Nanobody variants against a cyanobacterial DUF3303 protein

The target, a DUF3303 domain-containing protein from Cyanobacteriota: MTFYELIWRGEGCGDAADLEEALAFFQELKPKTMDWQAVCADPQYSPTIRRYTSFEAFLDNEDEVETIHPSADLLQRFAPEGPDA

The starting nanobody: DVQLVESGGGLVQAGGSLRLSCAASGFPARLYITYWGRQAPGKGREWVSGISRRLPEEAYASSVKGRFTISRDNAKNTLYLQMNNLKPEDTALYYCARIPRLSGPRFLDYWGQGTQVTVSS

The site has an aromatic patch, target Phe3, Phe55 and Phe58, covered by binder Ile33 in CDR1. Acidic residues surround it: the binder's CDR2 loop reaches target Asp15 and Glu21, CDR3 reaches target Glu11 and Asp63, and framework Trp47 hydrogen-bonds to target Asp60.

Every structure and outcome here is computed, and none rests on a binding measurement. Numbering is sequential along each chain and follows no antibody scheme. All mutations are in the binder, and each mutant is built from and compared with the baseline, the best design so far.

1. Problem: What do Ser52Val and Leu102Lys do? Solution: Predicted affinity falls. In the baseline, binder Ser52 in CDR2 rests against target Phe55, while binder Leu102 in CDR3 grazes target Gly10 and Glu11. A branched valine may fit poorly beside the ring, but the mutant cannot be placed reliably and neither mutation is tested alone.

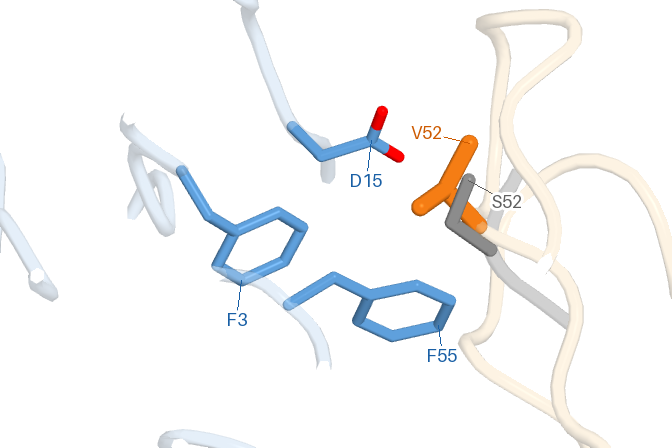
Ser52Val with target Phe3, Asp15 and Phe55; close-ups show the old side chain in gray, the new in orange and target residues in blue. Here and below, any dashes link polar atoms that lie close in one sampled model; some don't hold up in repeat predictions, and the text doesn't count them.

2. Problem: How do Ser52Asp and Ile99Met fare? Solution: They greatly underperform in silico, and no dependable binding geometry emerges. Aspartate would put a charge against target Phe55, plausibly a costly place to shed water. Binder Ile99 in CDR3 only brushes target Phe58, though its replacement may also contribute.

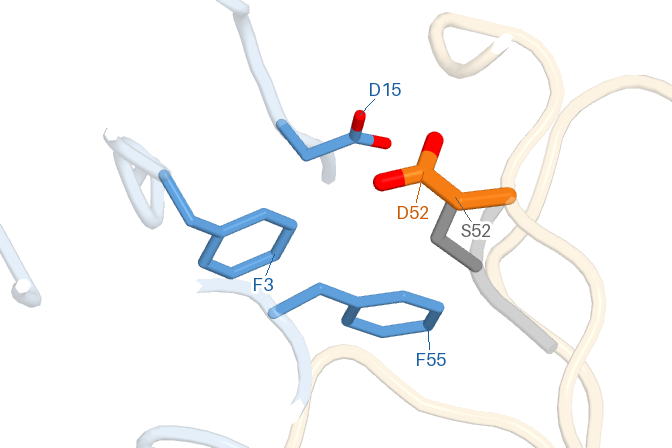
Ser52Asp with target Phe3, Asp15 and Phe55.

3. Problem: What follows from Gly50Leu with Ala59Asn? Solution: Predicted affinity falls sharply. In the baseline's CDR2, Gly50 lightly touches target Phe55 and Leu59, and binder Ala59 sits against target Phe55 and Glu56. Small residues may let this target helix approach closely, although the mutant's placement is too uncertain to confirm crowding.

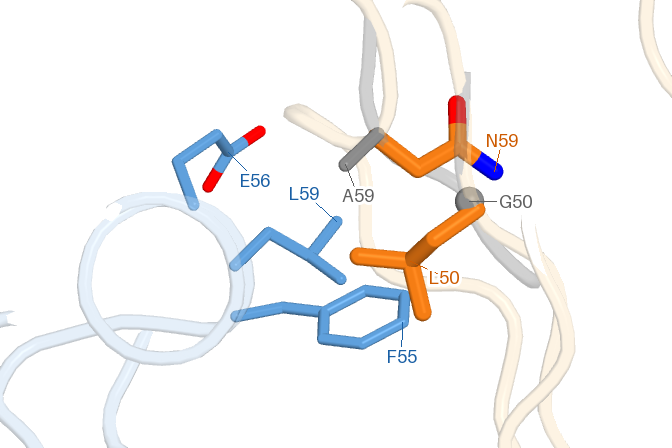
Gly50Leu and Ala59Asn, overlaid on the baseline pose, with target Phe55, Glu56 and Leu59.

4. Problem: How does Ile33Phe compare? Solution: It is predicted to weaken binding. Binder Ile33 nestles among target Phe3, Phe55 and Phe58, whereas the mutant has no trustworthy pose. Both side chains are hydrophobic, which suggests that this patch also selects for size and shape.

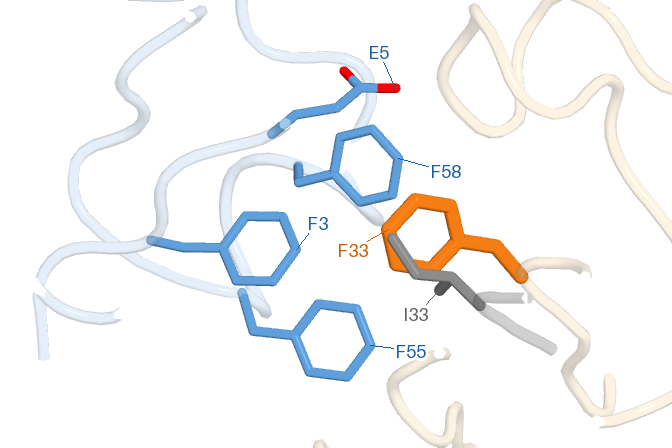
Ile33Phe with target Phe3, Glu5, Phe55 and Phe58.

5. Problem: What happens with Gly50Trp and Gly104Trp? Solution: The mutant underperforms badly in silico, and its contacts are uncertain. Binder Gly104 in CDR3 has no lasting target contact, while binder Gly50 lies close to target Phe55 and Leu59. A bulky indole could obstruct that approach, or losing a glycine could strain CDR3.

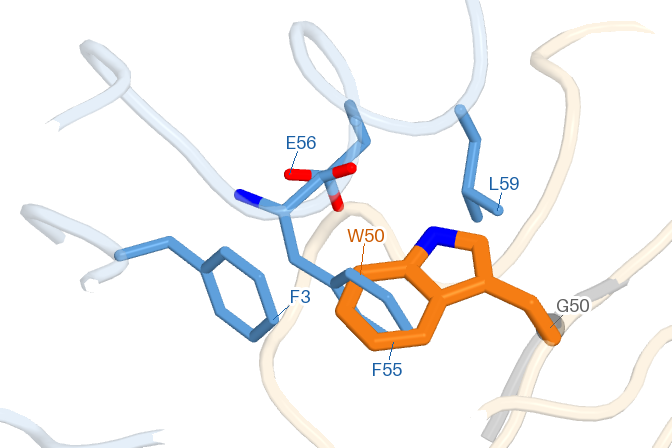
Gly50Trp, overlaid on the baseline pose, with target Phe3, Phe55, Glu56 and Leu59.

6. Problem: What is the effect of Ile33Leu with Arg54Leu? Solution: Predicted affinity falls, and the complex is poorly defined. Leucine cannot keep the salt bridge from binder Arg54 in CDR2 to target Glu21, and at binder position 33 it presents different branching to the aromatic patch. Either change could be responsible.

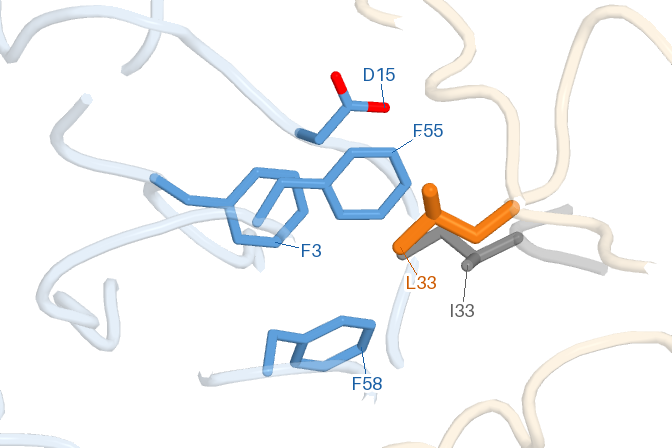
Ile33Leu with target Phe3, Asp15, Phe55 and Phe58.

7. Problem: Where do Ala59Tyr and Pro105Thr rank? Solution: They underperform in silico, with no reliable pose to inspect. Tyrosine may be too large for the spot binder Ala59 occupies against target Phe55 and Glu56. Threonine, meanwhile, removes the CDR3 proline ring that leans on target Phe58.

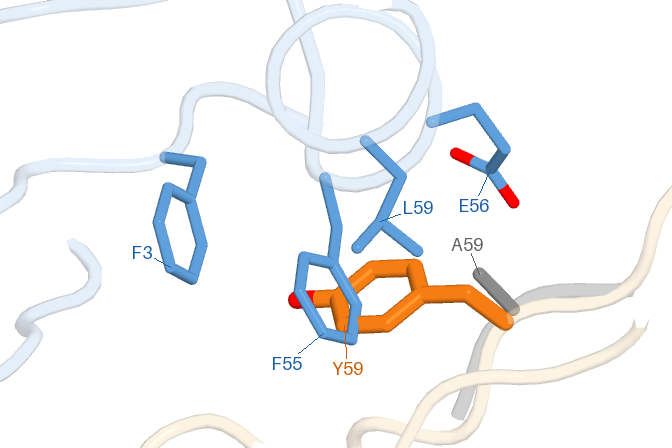
Ala59Tyr, overlaid on the baseline pose, with target Phe3, Phe55, Glu56 and Leu59.

8. Problem: What comes of Ala29Ile and Arg53Ala? Solution: Predicted affinity is about unchanged, so the starting design remains the baseline. Binder position 29 in CDR1 makes no steady contact either way. In CDR2, Ala53 loses arginine's contacts with target Cys13 and Gly14 but keeps the backbone hydrogen bond to target Asp15. A new salt bridge from binder Arg98 to target Glu11 may compensate.

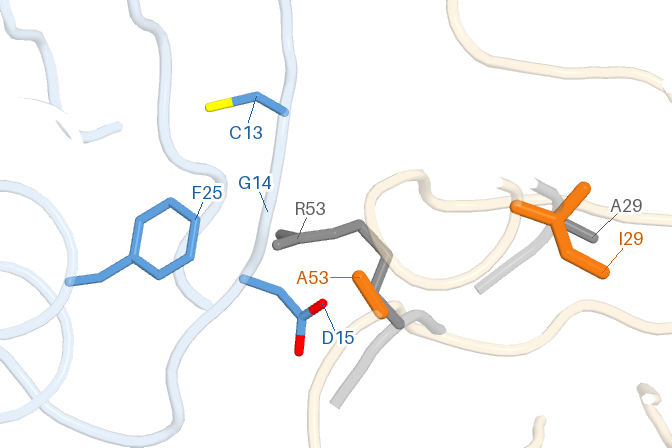
Arg53Ala and Ala29Ile with target Cys13, Gly14, Asp15 and Phe25.

9. Problem: What does Glu57Met do? Solution: It is predicted to strengthen binding and joins the baseline. Binder Glu57 in CDR2 lies against target Phe55, with its negative charge near that of target Glu56. Methionine keeps the ring contact and extends to target Met1 and Phe3. The gain probably reflects both relieved repulsion and broader hydrophobic packing.

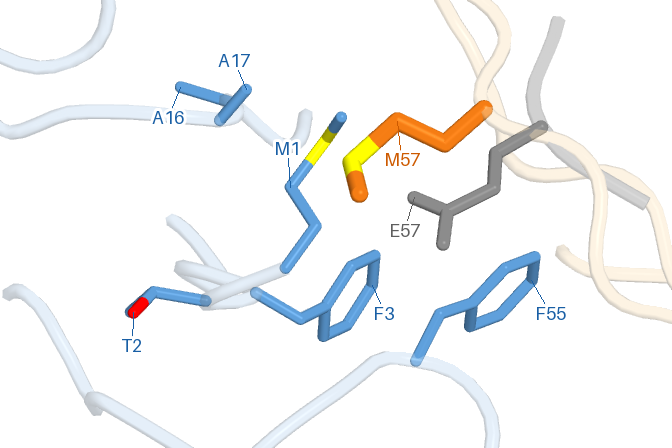
Glu57Met with target residues including Met1, Phe3 and Phe55.

10. Problem: How do Ile51Glu and Pro105Gly fare? Solution: Predicted affinity falls steeply. Binder position 51 in CDR2 only skims target Phe55 before and after, but binder Gly105 loses proline's contact with target Phe58. Binder Arg54 also switches from target Phe25 and Glu28, its partners in the current baseline, to Glu21. A looser CDR3 or a disturbed CDR2 fold could explain the loss.

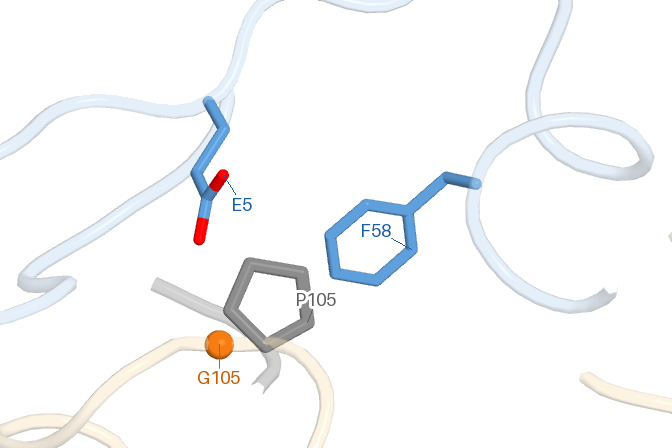
Pro105Gly, with the old binder overlaid on the new pose, and target Glu5 and Phe58.

11. Problem: What about Ile33Arg with Arg54Lys? Solution: The pair is predicted to weaken binding greatly and yields no convincing pose. Arginine would bring a long, charged side chain into the aromatic patch that binder Ile33 covers. Lysine keeps binder Arg54's charge but may not reproduce its contacts with target Phe25 and Glu28.

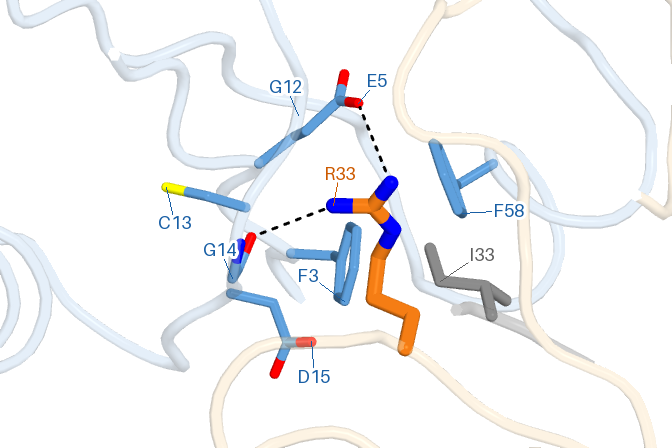
Ile33Arg with target residues including Phe3, Glu5, Asp15 and Phe58.

12. Problem: What happens with Pro100Leu and Arg101Ser? Solution: The mutant outperforms in silico, and both CDR3 mutations carry forward. Binder Leu100 brushes target Glu11, where proline has no steady contact. Binder Ser101 gives up arginine's salt bridge to target Glu11, hydrogen-bonds to target Glu5 and keeps the backbone pairing with target Gly12. Binder Ile99, Leu102 and Ser103 gain contacts with target Phe58, Arg50 and Gly10, respectively, suggesting that the pair seats the whole loop better.

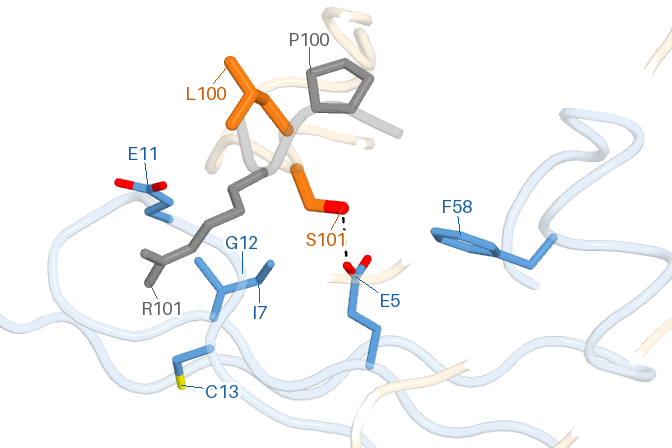
Pro100Leu and Arg101Ser with target residues including Glu5, Glu11, Gly12 and Phe58.

13. Problem: How does Arg53Ala with Leu102Gln compare? Solution: Predicted affinity falls. In this baseline, binder Arg53 forms salt bridges with target Glu5 and Asp15, which alanine loses. Binder Gln102 trades a backbone hydrogen bond to target Arg50 for hydrogen bonds to target Tyr52 and Asn61. The arginine may matter more than in mutant 8, whose baseline lacks those bridges, or the glutamine may carry the cost.

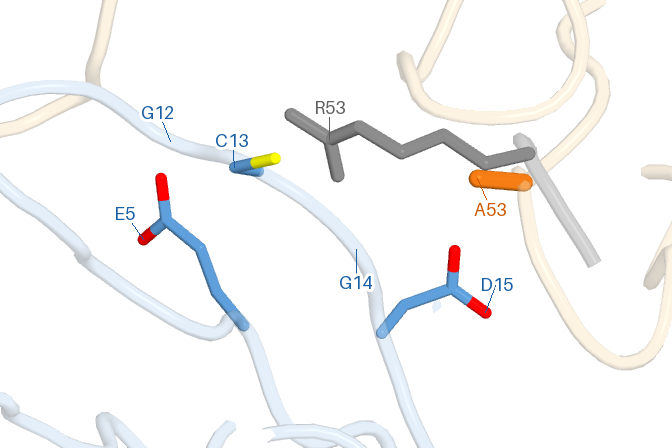
Arg53Ala with target Glu5 and Gly12 through Asp15.

14. Problem: What is the effect of Ala59Arg? Solution: It underperforms by a wide margin in silico. Arginine keeps alanine's packing against target Phe55 and Glu56 and adds a salt bridge to the latter, while binder Ser52 loses a hydrogen bond to target Asp15. These contacts do not explain so large a drop. Together with mutants 3 and 7, the result suggests that this position needs a small residue.

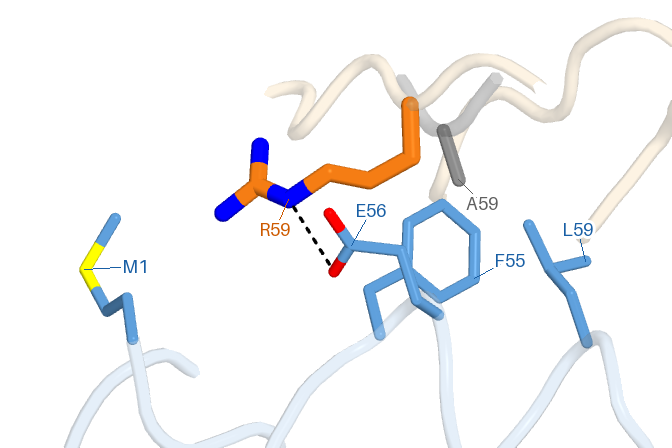
Ala59Arg with target Met1, Phe55, Glu56 and Leu59.

15. Problem: What follows from Arg54Asn with Pro56Gly? Solution: Predicted affinity rises, and both CDR2 mutations enter the baseline. Binder Arg54 by now only grazes target Asp15, Glu21 and Phe25, whereas asparagine rests on Asp15 and hydrogen-bonds to its backbone. Binder Gly56, unlike proline, lightly touches that same aspartate, and binder Leu55 settles against it. The two mutations may together let the loop follow the target strand more closely.

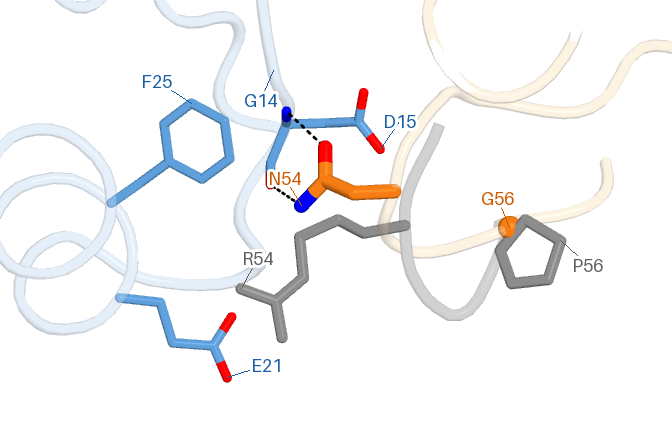
Arg54Asn and Pro56Gly with target Gly14, Asp15, Glu21 and Phe25.

16. Problem: Where do Ser101Asp and Gly104Asp rank? Solution: They underperform in silico. Binder Asp101 loses serine's hydrogen bonds to target Glu5 and Gly12, and binder Asp104 loses glycine's light touch on target Arg50 without forming a salt bridge. Repulsion from target Glu5 and Glu11 may be unseating the loop.

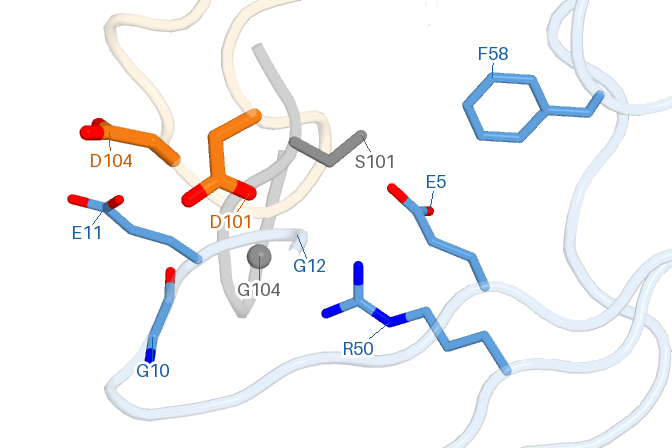
Ser101Asp and Gly104Asp with target residues including Glu5, Glu11, Gly12 and Arg50.

17. Problem: What do Arg53Tyr and Ser101Phe do? Solution: Predicted affinity falls a long way. Binder Tyr53 merely brushes target Asp15, giving up arginine's salt bridges and hydrogen bonds. Binder Phe101 reaches target Phe58 but loses the bonds to target Glu5 and Gly12. Added aromatic contact seems a poor exchange for this polar network.

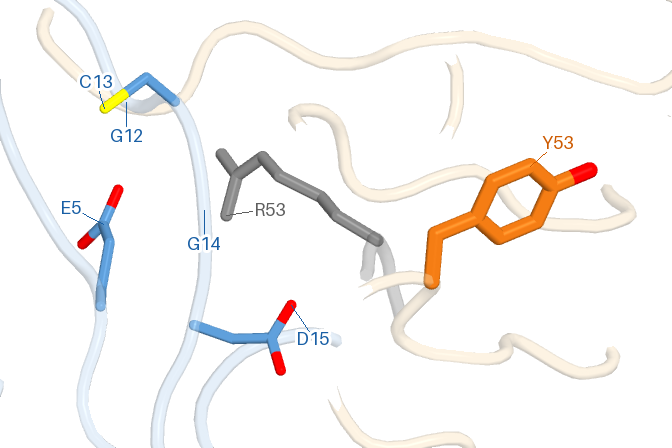
Arg53Tyr with target Glu5 and Gly12 through Asp15.

18. Problem: How do Arg53Lys and Ser103Thr fare? Solution: They are predicted to weaken binding substantially. Binder Lys53 still lies along target Cys13 and Gly14 but forms no salt bridge with target Glu5 or Asp15. Binder Thr103 keeps serine's backbone bonds to target Gly10 and Arg50 while losing its packing against Gly10. Arginine's broad guanidinium group may span the acids as lysine cannot, though threonine could share the cost.

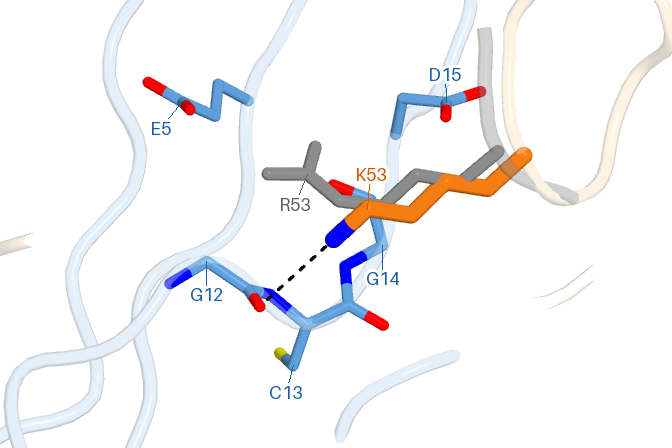
Arg53Lys with target Glu5 and Gly12 through Asp15.

19. Problem: What comes of Ile51Tyr with Arg106Met? Solution: The mutant underperforms heavily in silico. Binder Arg106 in CDR3 hydrogen-bonds to target Tyr52 and Asn61 and to the backbone of target Phe58 and Glu62, while methionine only grazes Asn61. Binder position 51 still skims target Phe55, but the pose shifts and binder Arg53 loses its bridge to target Glu5. A lost polar anchor is a plausible cause, although the bulkier tyrosine may contribute.

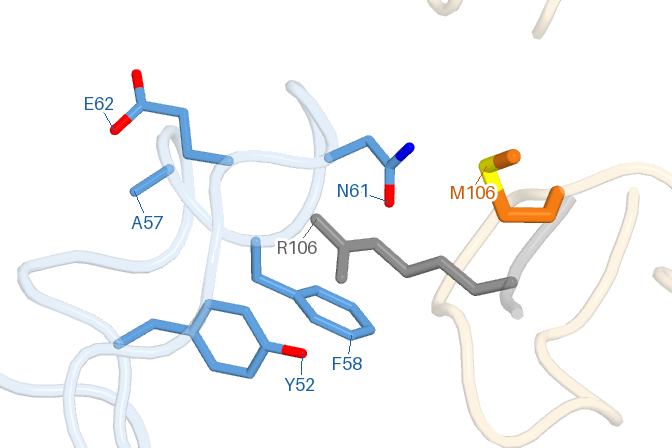
Arg106Met with target Tyr52, Ala57, Phe58, Asn61 and Glu62.

The best design overall is mutant 15, which carries Arg54Asn, Pro56Gly, Glu57Met, Pro100Leu and Arg101Ser. It far outperforms the starting nanobody in silico, and its interface is modelled with confidence.

Its sequence: DVQLVESGGGLVQAGGSLRLSCAASGFPARLYITYWGRQAPGKGREWVSGISRNLGMEAYASSVKGRFTISRDNAKNTLYLQMNNLKPEDTALYYCARILSLSGPRFLDYWGQGTQVTVSS

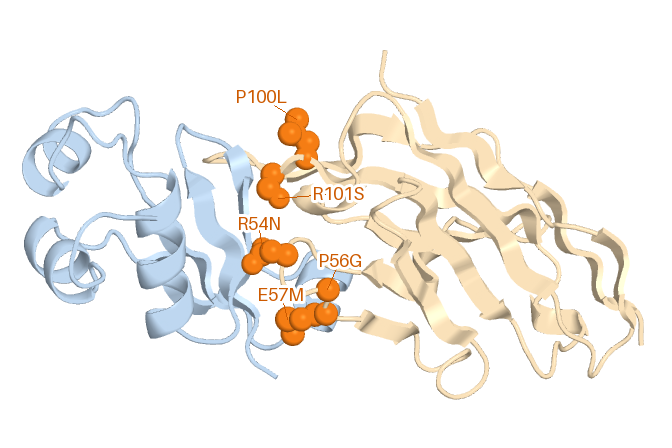
The final complex, with the target pale blue, the binder pale orange and side chains that differ from the start as orange spheres.

On the target's aromatic patch, the predictions favor nonpolar side chains of fitting shape: binder Ile33 against target Phe3, Phe55 and Phe58, binder Ile99 against target Phe58, and binder Met57 against target Met1, Phe3 and Phe55. Glu57Met is the only gain traced to a single mutation. Along the target helix from Phe55 to Asp60, they favor keeping binder Gly50, Ser52 and Ala59 small, beside framework Trp47, which is never varied.

Along the target stretch from Gly10 to Asp15, the predictions favor hydrogen bonding, much of it to the backbone, through the binder's short polar Asn54, Ser101 and Ser103, with Gly56 and Leu100 alongside. They also favor arginine at binder position 53, once it can bridge target Glu5 and Asp15, and at binder position 106, facing target Tyr52 and Asn61.

The predictions disfavor replacing binder Ile33, enlarging binder positions 50 or 59, and putting acidic residues near the target's acids or aromatic rings. Changes to binder Ile51 and Pro105 also fare poorly, though like much of the evidence here they come only in paired mutations. Positive charge alone is not enough on this acidic surface: a mutant can gain a salt bridge and still lose predicted affinity.